The target is a DUF4333 domain-containing protein from Corynebacterium, and the sequence used may represent a single domain of it. The site is a surface where a helix lies beside several strands, with hydrophobic side chains bordered by acidic loops. The binder is an antibody Fv whose heavy and light chains are each numbered sequentially. All structures and effects on binding described here come from a computational model's assessment of the interface, and none is measured.

Target sequence: MRRRLMPAVLAGTLLVSGLSGCSLFGSSVSQDEVEDIISDKVGEAEDVRCKGDLEGEEDAKQTCAIQREDGDWLEFDIVVTKVDGDTVEFEPEDEQTPLDGEPDY

Starting design: VH: QVQLVQSGAEVKKPGASVKVSCKASGYTLLFYGIHWVRQAPGQGLEWMGWINIFKGKTNYTQMFQGRVTMTRDTSISTAYMEVSRLRSDDTAVYYCARQPLPGFSHSRLQVWGKGTTVTVSS VL: QSALTQPPSASGSPGQSVTISCTGTSSDFGDDDSISWYQQHPGKAPKLMIYEASKRASGVPDRFSGSKSGNTASLTVSGLQAEDEADYYCSSFPDDETLVFGGGTKLTVL

Structure prediction before any mutation:
Amino acid sequence: MRRRLMPAVLAGTLLVSGLSGCSLFGSSVSQDEVEDIISDKVGEAEDVRCKGDLEGEEDAKQTCAIQREDGDWLEFDIVVTKVDGDTVEFEPEDEQTPLDGEPDY
Amino acid sequence: QVQLVQSGAEVKKPGASVKVSCKASGYTLLFYGIHWVRQAPGQGLEWMGWINIFKGKTNYTQMFQGRVTMTRDTSISTAYMEVSRLRSDDTAVYYCARQPLPGFSHSRLQVWGKGTTVTVSS
Amino acid sequence: QSALTQPPSASGSPGQSVTISCTGTSSDFGDDDSISWYQQHPGKAPKLMIYEASKRASGVPDRFSGSKSGNTASLTVSGLQAEDEADYYCSSFPDDETLVFGGGTKLTVL
Repeated sequence: MRRRLMPAVLAGTLLVSGLSGCSLFGSSVSQDEVEDIISDKVGEAEDVRCKGDLEGEEDAKQTCAIQREDGDWLEFDIVVTKVDGDTVEFEPEDEQTPLDGEPDY
Repeated sequence: QVQLVQSGAEVKKPGASVKVSCKASGYTLLFYGIHWVRQAPGQGLEWMGWINIFKGKTNYTQMFQGRVTMTRDTSISTAYMEVSRLRSDDTAVYYCARQPLPGFSHSRLQVWGKGTTVTVSS
Repeated sequence: QSALTQPPSASGSPGQSVTISCTGTSSDFGDDDSISWYQQHPGKAPKLMIYEASKRASGVPDRFSGSKSGNTASLTVSGLQAEDEADYYCSSFPDDETLVFGGGTKLTVL
């Protein structure tokens, strides 16, 4: 599975009084994009939800859940296997956990 | 380690059907395809088709037009292959092999069952 | 034609190198290097040796190497050993729908 990294963009200025965090200048694949990729690659899932973005770094992980046609949900991790410039490849790990209903994310 | 365990040897008469099973442990098949490959005695490998375990979608080689059916039961991580209207030249070892679904990773058949011998004789 | 063409046999003496070719059409190889090589000893299931044309599968000795140029893939076995005597099959999955195998090459170690 191959997807281009979105560049991290620092919005606004750092001149606010009080502490403002700087955005990390790493690359990542957005949550929505990861969910879409997973759904497309299994042949269109009923629903896919991930806890967050996937960092564009080898061995980075994210937790997701996928809804099967019978309505049951399975939770699993994805792991980045290759980063090649702006392109991130990731795979699901073998372990899945049945959920009691919808994920809470 | 992930293994594919196939059902035992079968002896069939021409005209009969055979259904071979291929079981993986746990939930590991959901993001995989199962390919079925046969090998007649003294012959090369012959691809029969594959099934997307998540969706159940299949693609068969033209040679098996209307004679092969591939199915799965995700609740027990098992794939099935059935050949109907058997002929003597269907005598072969039938292998199942697992690949990651295309798009998750580059395709490769890394995990193979040990094969199921099907003998078709009068 | 969708079949991949391999020589039916190859041979070499211990310590030598042997190259097995696998030729197809551009549609047989697709856009990705989806070429794989399998080793099969008598009575055994095939074992993945090379994938993506040149990557060794886990546990495969570095004396096995693969390459591709145009519509020809090659498997090279260097430093031949007796246990390398087996059948070797190339394969491709060019369109994510149809997998093809080559006819196989019987490698004899003399």

The starting design engages the target mostly through its heavy chain. Heavy F31, F54, L101 and F104 gather around target V42, while heavy Y32, N52, K55 and S105 make polar contacts. Each mutant is compared with the baseline, the best design up to that point.

## Heavy N52Q

Heavy N52Q leaves predicted affinity essentially unchanged. In CDR-H2, the asparagine hydrogen-bonds to the backbone of target V42. Glutamine carries the same amide on a longer side chain and finds no lasting partner, and the antibody repositions. The hydrogen bond therefore appears dispensable, at least when a neutral amide remains. The starting design stays as the baseline.

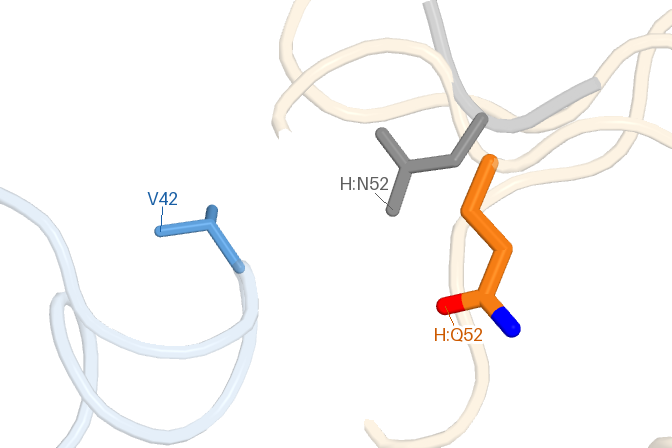
Heavy N52Q beside target V42, with the old side chain in gray, the new one in orange and target residues in blue. Dashes in these pictures mark polar contacts in a single prediction; the text follows the consensus of the predictions, so the two can differ.

## Heavy K55L

The heavy K55L mutant is a poorer predicted binder and is not kept. This CDR-H2 lysine lies against target G43, hydrogen-bonds to the backbone of E44 and forms a salt bridge with E69. With leucine, the model cannot place the antibody reliably. Leucine has neither a charge nor a side-chain donor, so it probably suits this acidic edge of the site poorly.

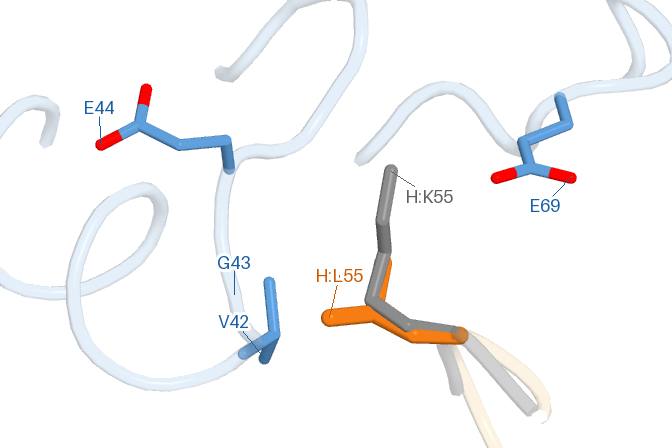
Heavy K55L laid onto the earlier design's pose, with target V42, G43, E44 and E69.

## Heavy G103I

Heavy G103I produces a large predicted loss. The CDR-H3 glycine makes a backbone-to-backbone hydrogen bond with target M1, whereas the mutant has no well-defined binding arrangement. Isoleucine branches right next to the backbone and may restrict the loop's shape or crowd the target, although the uncertain structure cannot confirm either. Glycine is retained.

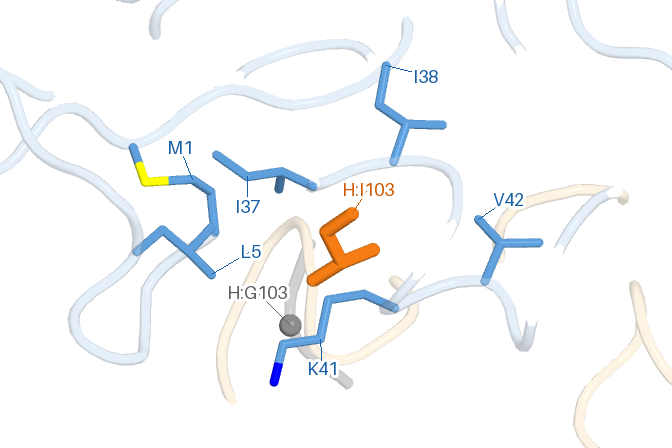
Heavy G103I with target M1, L5, I37, I38, K41 and V42.

## Light E97Y

With light E97Y, the antibody is less likely to bind, by the model. Neither glutamate nor tyrosine at this CDR-L3 position contacts the target consistently. The antibody nevertheless moves, so that heavy Y32 loses its hydrogen bond to target D94 and heavy Y27 rests against that residue instead. The effect seems indirect, and the mutation is dropped.

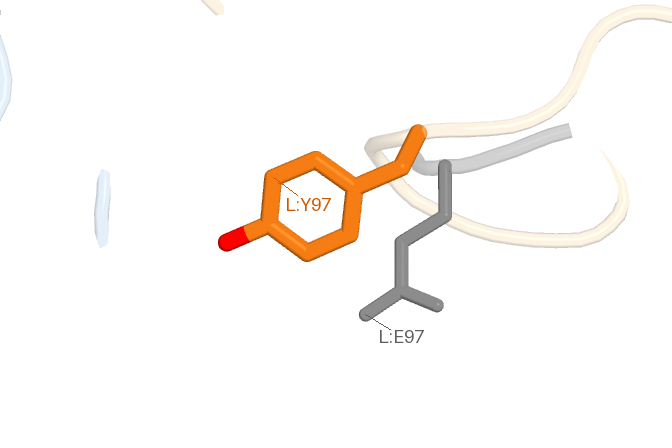
Light E97Y with the old binder laid onto the new pose and no target residue close enough to be drawn.

## Heavy F54L

Predicted affinity falls sharply with heavy F54L. The CDR-H2 phenylalanine covers target V42, A45 and I66, a hydrophobic patch between the helix and a strand. The leucine mutant cannot be positioned with any certainty. Since leucine is also hydrophobic, the size and flat face of the ring are probably what this patch requires. The baseline is unchanged.

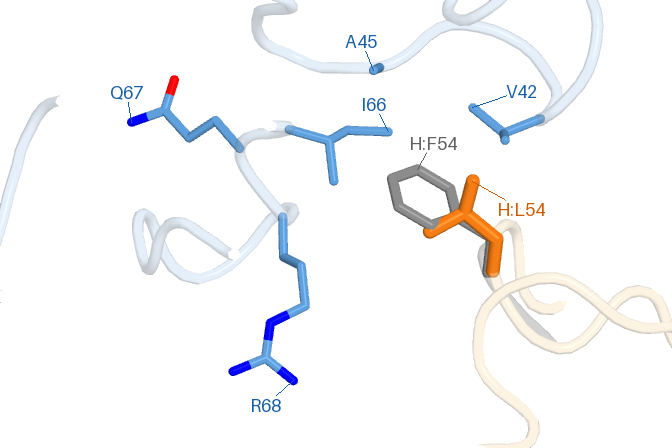
Heavy F54L laid onto the earlier design's pose, with target V42, A45, I66, Q67 and R68.

## Heavy P100L

Heavy P100L is computed to be favorable. The CDR-H3 proline makes no persistent contact with the target, but leucine extends to target E91 and P92. The proline ring of P92 and the aliphatic stem of E91 both offer nonpolar surface, and covering it is a plausible source of the gain. This mutant becomes the baseline.

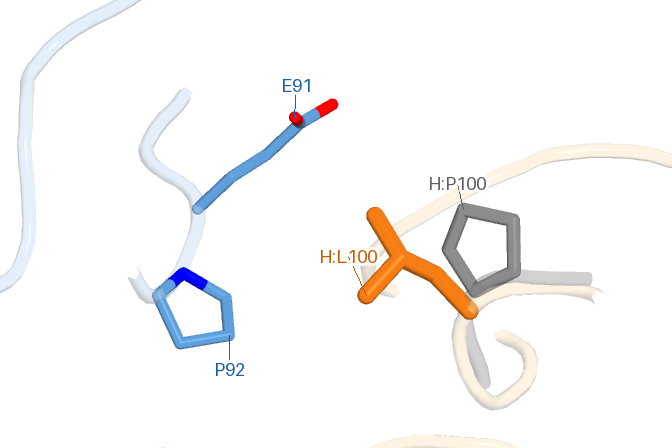
Heavy P100L with target E91 and P92.

## Heavy G103S

The heavy G103S mutant shows a predicted loss. In the current baseline, the glycine only grazes target L10, A11 and K41. Serine sits against K41 and makes a backbone hydrogen bond to it, and as the antibody moves, heavy R72 forms a salt bridge with target E69. These added contacts do not explain the poorer outcome. The mutation is not carried forward.

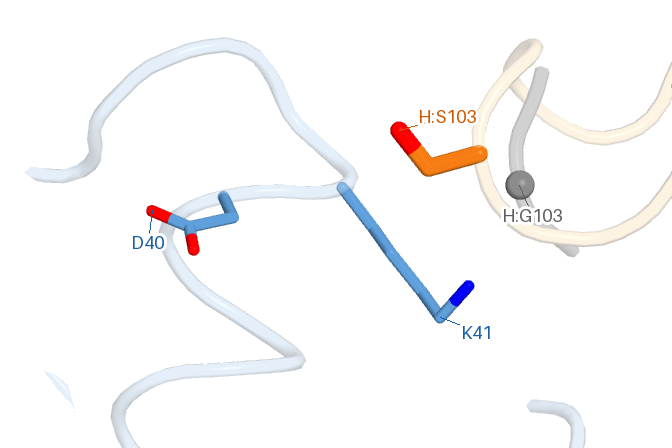
Heavy G103S with target D40 and K41.

## Heavy P102I

Heavy P102I brings a large predicted gain. This CDR-H3 proline only brushes target K41, whereas isoleucine settles among I38 and V42 on the helix and F90 and P92 on the neighboring strand. Filling this hydrophobic groove with a branched nonpolar side chain probably accounts for much of the improvement, though removing proline may also free the loop.

The antibody adjusts its position, bringing heavy F54 against target R68, heavy F104 against target E89, and light E52 close to the like charge of E89. Heavy F31 and L101 leave target V42, and heavy T28 loses a hydrogen bond to target Q96. The new baseline carries heavy P100L and P102I.

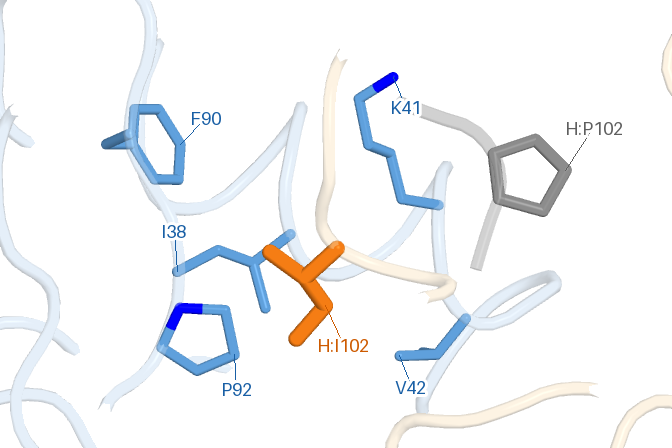
Heavy P102I with the old binder laid onto the new pose, showing target I38, K41, V42, F90 and P92.

## Heavy N52D

By the model, the heavy N52D mutant is far less likely to bind. The asparagine hydrogen-bonds to the backbone of target V42, but with aspartate no dependable complex emerges. Glutamine gave up that bond at no evident cost, so charge is the likelier cause. A carboxylate would be poorly accommodated near backbone carbonyls and the acidic target residues E44 and E69. Asparagine stays.

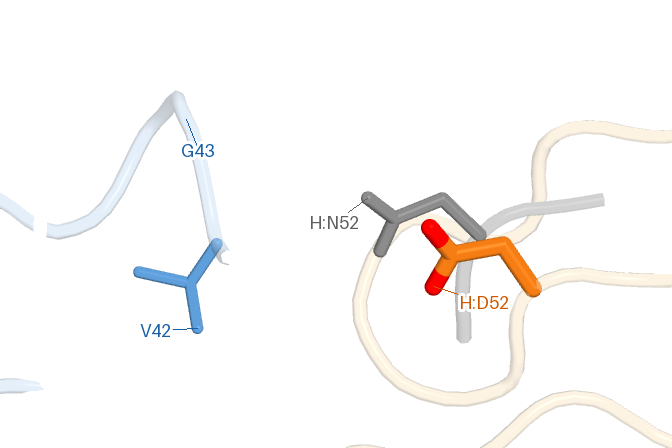
Heavy N52D with target V42 and G43.

## Heavy G103F

Heavy G103F is computed to be strongly unfavorable. The glycine now makes a backbone hydrogen bond to target K41. Phenylalanine loses it and only skims target K41, E89, F90 and E91. The antibody is displaced, with heavy F104 leaving K41 and heavy F31 returning to target V42. The rigid ring seems to disturb the loop without finding a pocket of its own, and the mutant is set aside.

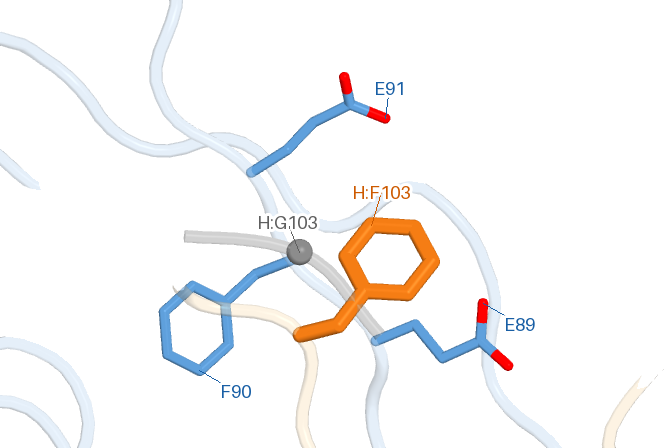
Heavy G103F with target E89, F90 and E91.

## Heavy G103N

Heavy G103N makes no appreciable difference to predicted binding. Asparagine preserves the backbone hydrogen bond to target K41. Elsewhere, heavy F31 and F104 pick up target V42 and I37, respectively, while heavy L30 leaves target R68 and light E52 moves away from target E89. The position can evidently hold a side chain, but this one offers no advantage, and the baseline keeps glycine.

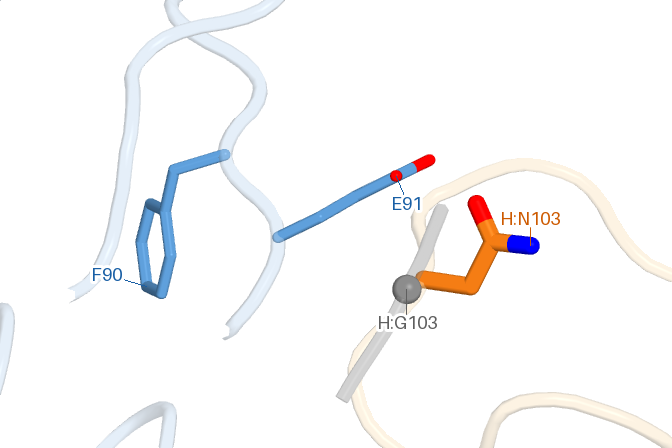
Heavy G103N with target F90 and E91.

## Heavy F31K

A large predicted loss follows from heavy F31K. In CDR-H1, the phenylalanine nestles against target I66, F76, P92 and Q96, a mostly nonpolar surface. The model finds no convincing placement for the lysine mutant. Lysine probably fails both by removing the ring and by bringing a charge to a spot where it is costly to bury. The mutation is discarded.

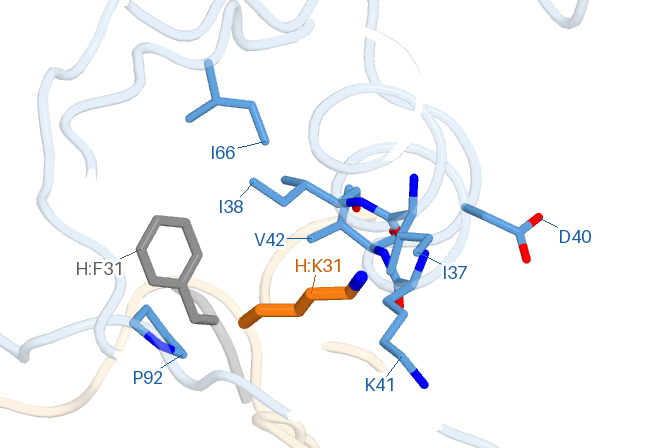
Heavy F31K laid onto the earlier design's pose, with target I37, I38, D40, K41, V42, I66 and P92.

## Heavy L109R

The heavy L109R mutant is a better predicted binder. Leucine at this CDR-H3 position has no regular contact with the target. Arginine forms salt bridges with target E91 and D94 and hydrogen-bonds to the backbone of P92, a natural chemical match for this acidic stretch.

Other contacts change as well. Heavy R108 comes to lie against target E91, heavy T28 regains its hydrogen bond to target Q96, heavy L30 leaves target R68, and light E52 is no longer near target E89. The gain may therefore extend beyond the arginine's own contacts. Heavy L109R joins P100L and P102I in the baseline.

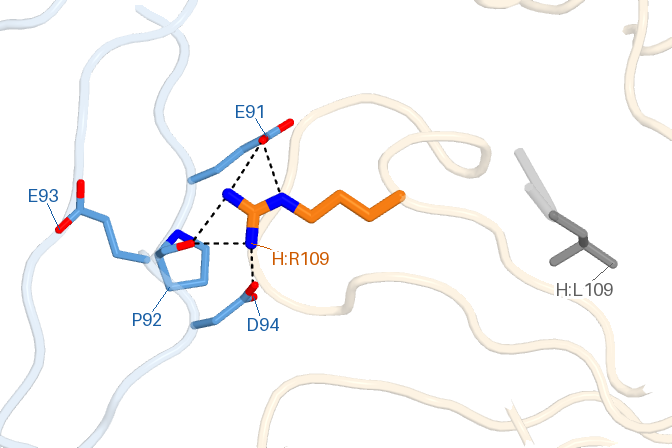
Heavy L109R with the old binder laid onto the new pose, showing target E91, P92, E93 and D94.

## Heavy G103M

Predicted affinity holds steady with heavy G103M. The backbone hydrogen bond to target K41 persists, heavy F31 gains contact with target V42, and heavy I102 loses contact with target I38. Methionine is large but flexible, which suggests that shape matters more than size here, although the mutants at this position arise in different baselines and serine's loss remains unexplained. The baseline does not change.

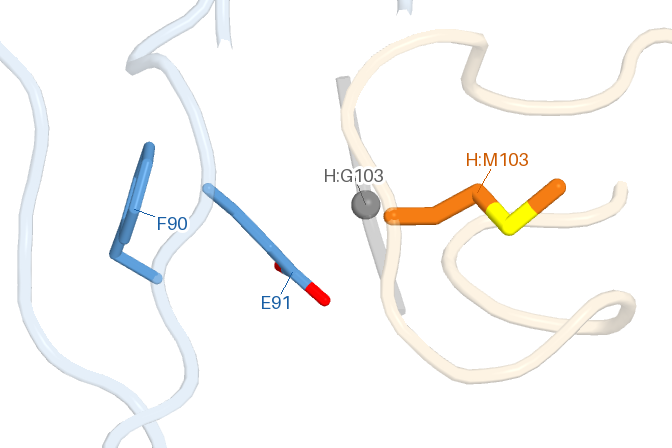
Heavy G103M with target F90 and E91.

## Heavy N52D in the current baseline

With heavy L109R now present, heavy N52D lowers predicted affinity steeply. The aspartate loses the hydrogen bond to the backbone of target V42 and makes no stable contact in its place. As the antibody shifts, heavy K55 loses its hydrogen bond to the backbone of target E44, heavy F54 leaves target R68, and heavy I102 leaves target I38.

New contacts of heavy T28 with target Q96 and heavy F31 with target V42 do not compensate, nor does a salt bridge between heavy R98 and target D94. The result again suggests that negative charge unsettles CDR-H2 at this edge of the site. Asparagine is retained.

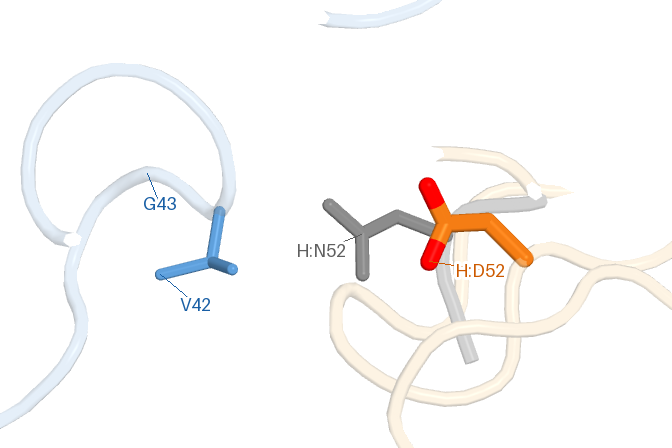
Heavy N52D with target V42 and G43.

## Light F93M

Light F93M is computed to be about neutral. Neither side chain at this CDR-L3 position engages the target consistently, which fits the lack of effect. A salt bridge appears between light D33 and target R2 but brings no clear benefit. The mutation is not adopted.

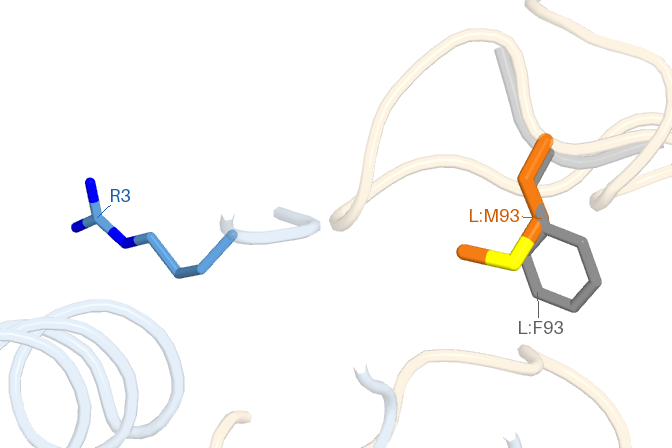
Light F93M with target R3.

## Heavy R109N

With heavy R109N, the antibody is about as likely to bind as the baseline, by the model. Asparagine gives up the salt bridges with target E91 and D94 and the hydrogen bond to the backbone of P92, keeping only a glancing contact with E91. Those interactions thus seem unnecessary for the earlier gain, which may instead reflect replacing leucine with a polar residue beside an acidic surface. The baseline keeps arginine.

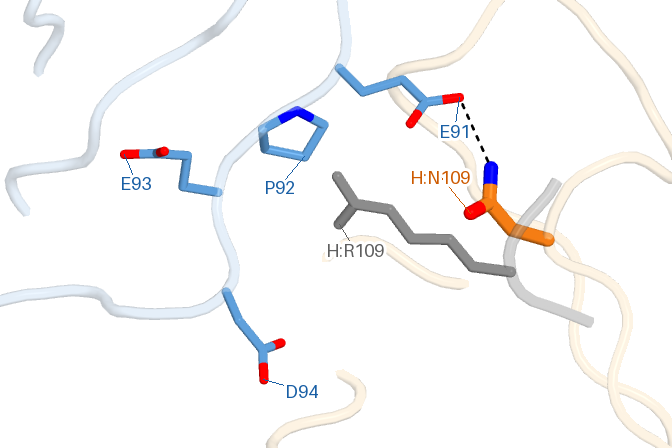
Heavy R109N with target E91, P92, E93 and D94.

## Final design and requirements of the site

The best design carries heavy P100L, P102I and L109R, all in CDR-H3. It is a far better predicted binder than the starting design, and the model is confident in its interface.

Final design: VH: QVQLVQSGAEVKKPGASVKVSCKASGYTLLFYGIHWVRQAPGQGLEWMGWINIFKGKTNYTQMFQGRVTMTRDTSISTAYMEVSRLRSDDTAVYYCARQLLIGFSHSRRQVWGKGTTVTVSS VL: QSALTQPPSASGSPGQSVTISCTGTSSDFGDDDSISWYQQHPGKAPKLMIYEASKRASGVPDRFSGSKSGNTASLTVSGLQAEDEADYYCSSFPDDETLVFGGGTKLTVL

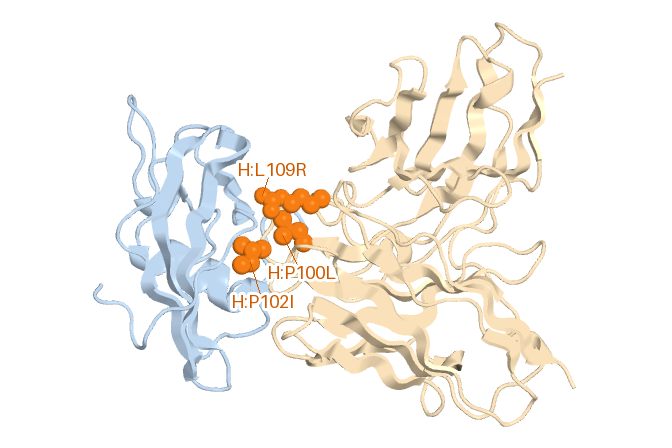
The whole final complex, with the target in pale blue, the binder in pale orange and side chains that differ from the start as orange spheres.

The predictions favor a heavy-chain interface centered on hydrophobic contacts. Heavy F31 covers target I66, F76 and P92, and heavy F54 covers target V42, A45 and I66. Both are best left aromatic, since lysine at the former and leucine at the latter bring large predicted losses. Aliphatic side chains are preferred to proline at heavy 100, against target E91 and P92, and especially at heavy 102, between target I38, V42 and P92.

Around this center, the model favors polar or positive residues. These include lysine at heavy 55 near target E69, a neutral amide at heavy 52, and arginine or asparagine at heavy 109 near target E91. Heavy 103, whose backbone bonds to target K41, suits glycine and tolerates asparagine or methionine.

The predictions argue against aspartate at heavy 52, leucine at heavy 55, and isoleucine, phenylalanine or serine at heavy 103. Neither CDR-L3 mutation improves predicted binding, and tyrosine at light 97 weakens it. For this target, the clearest predicted benefit comes from filling the hydrophobic groove between helix and strand while keeping negative charge away from the acidic edge that CDR-H2 meets.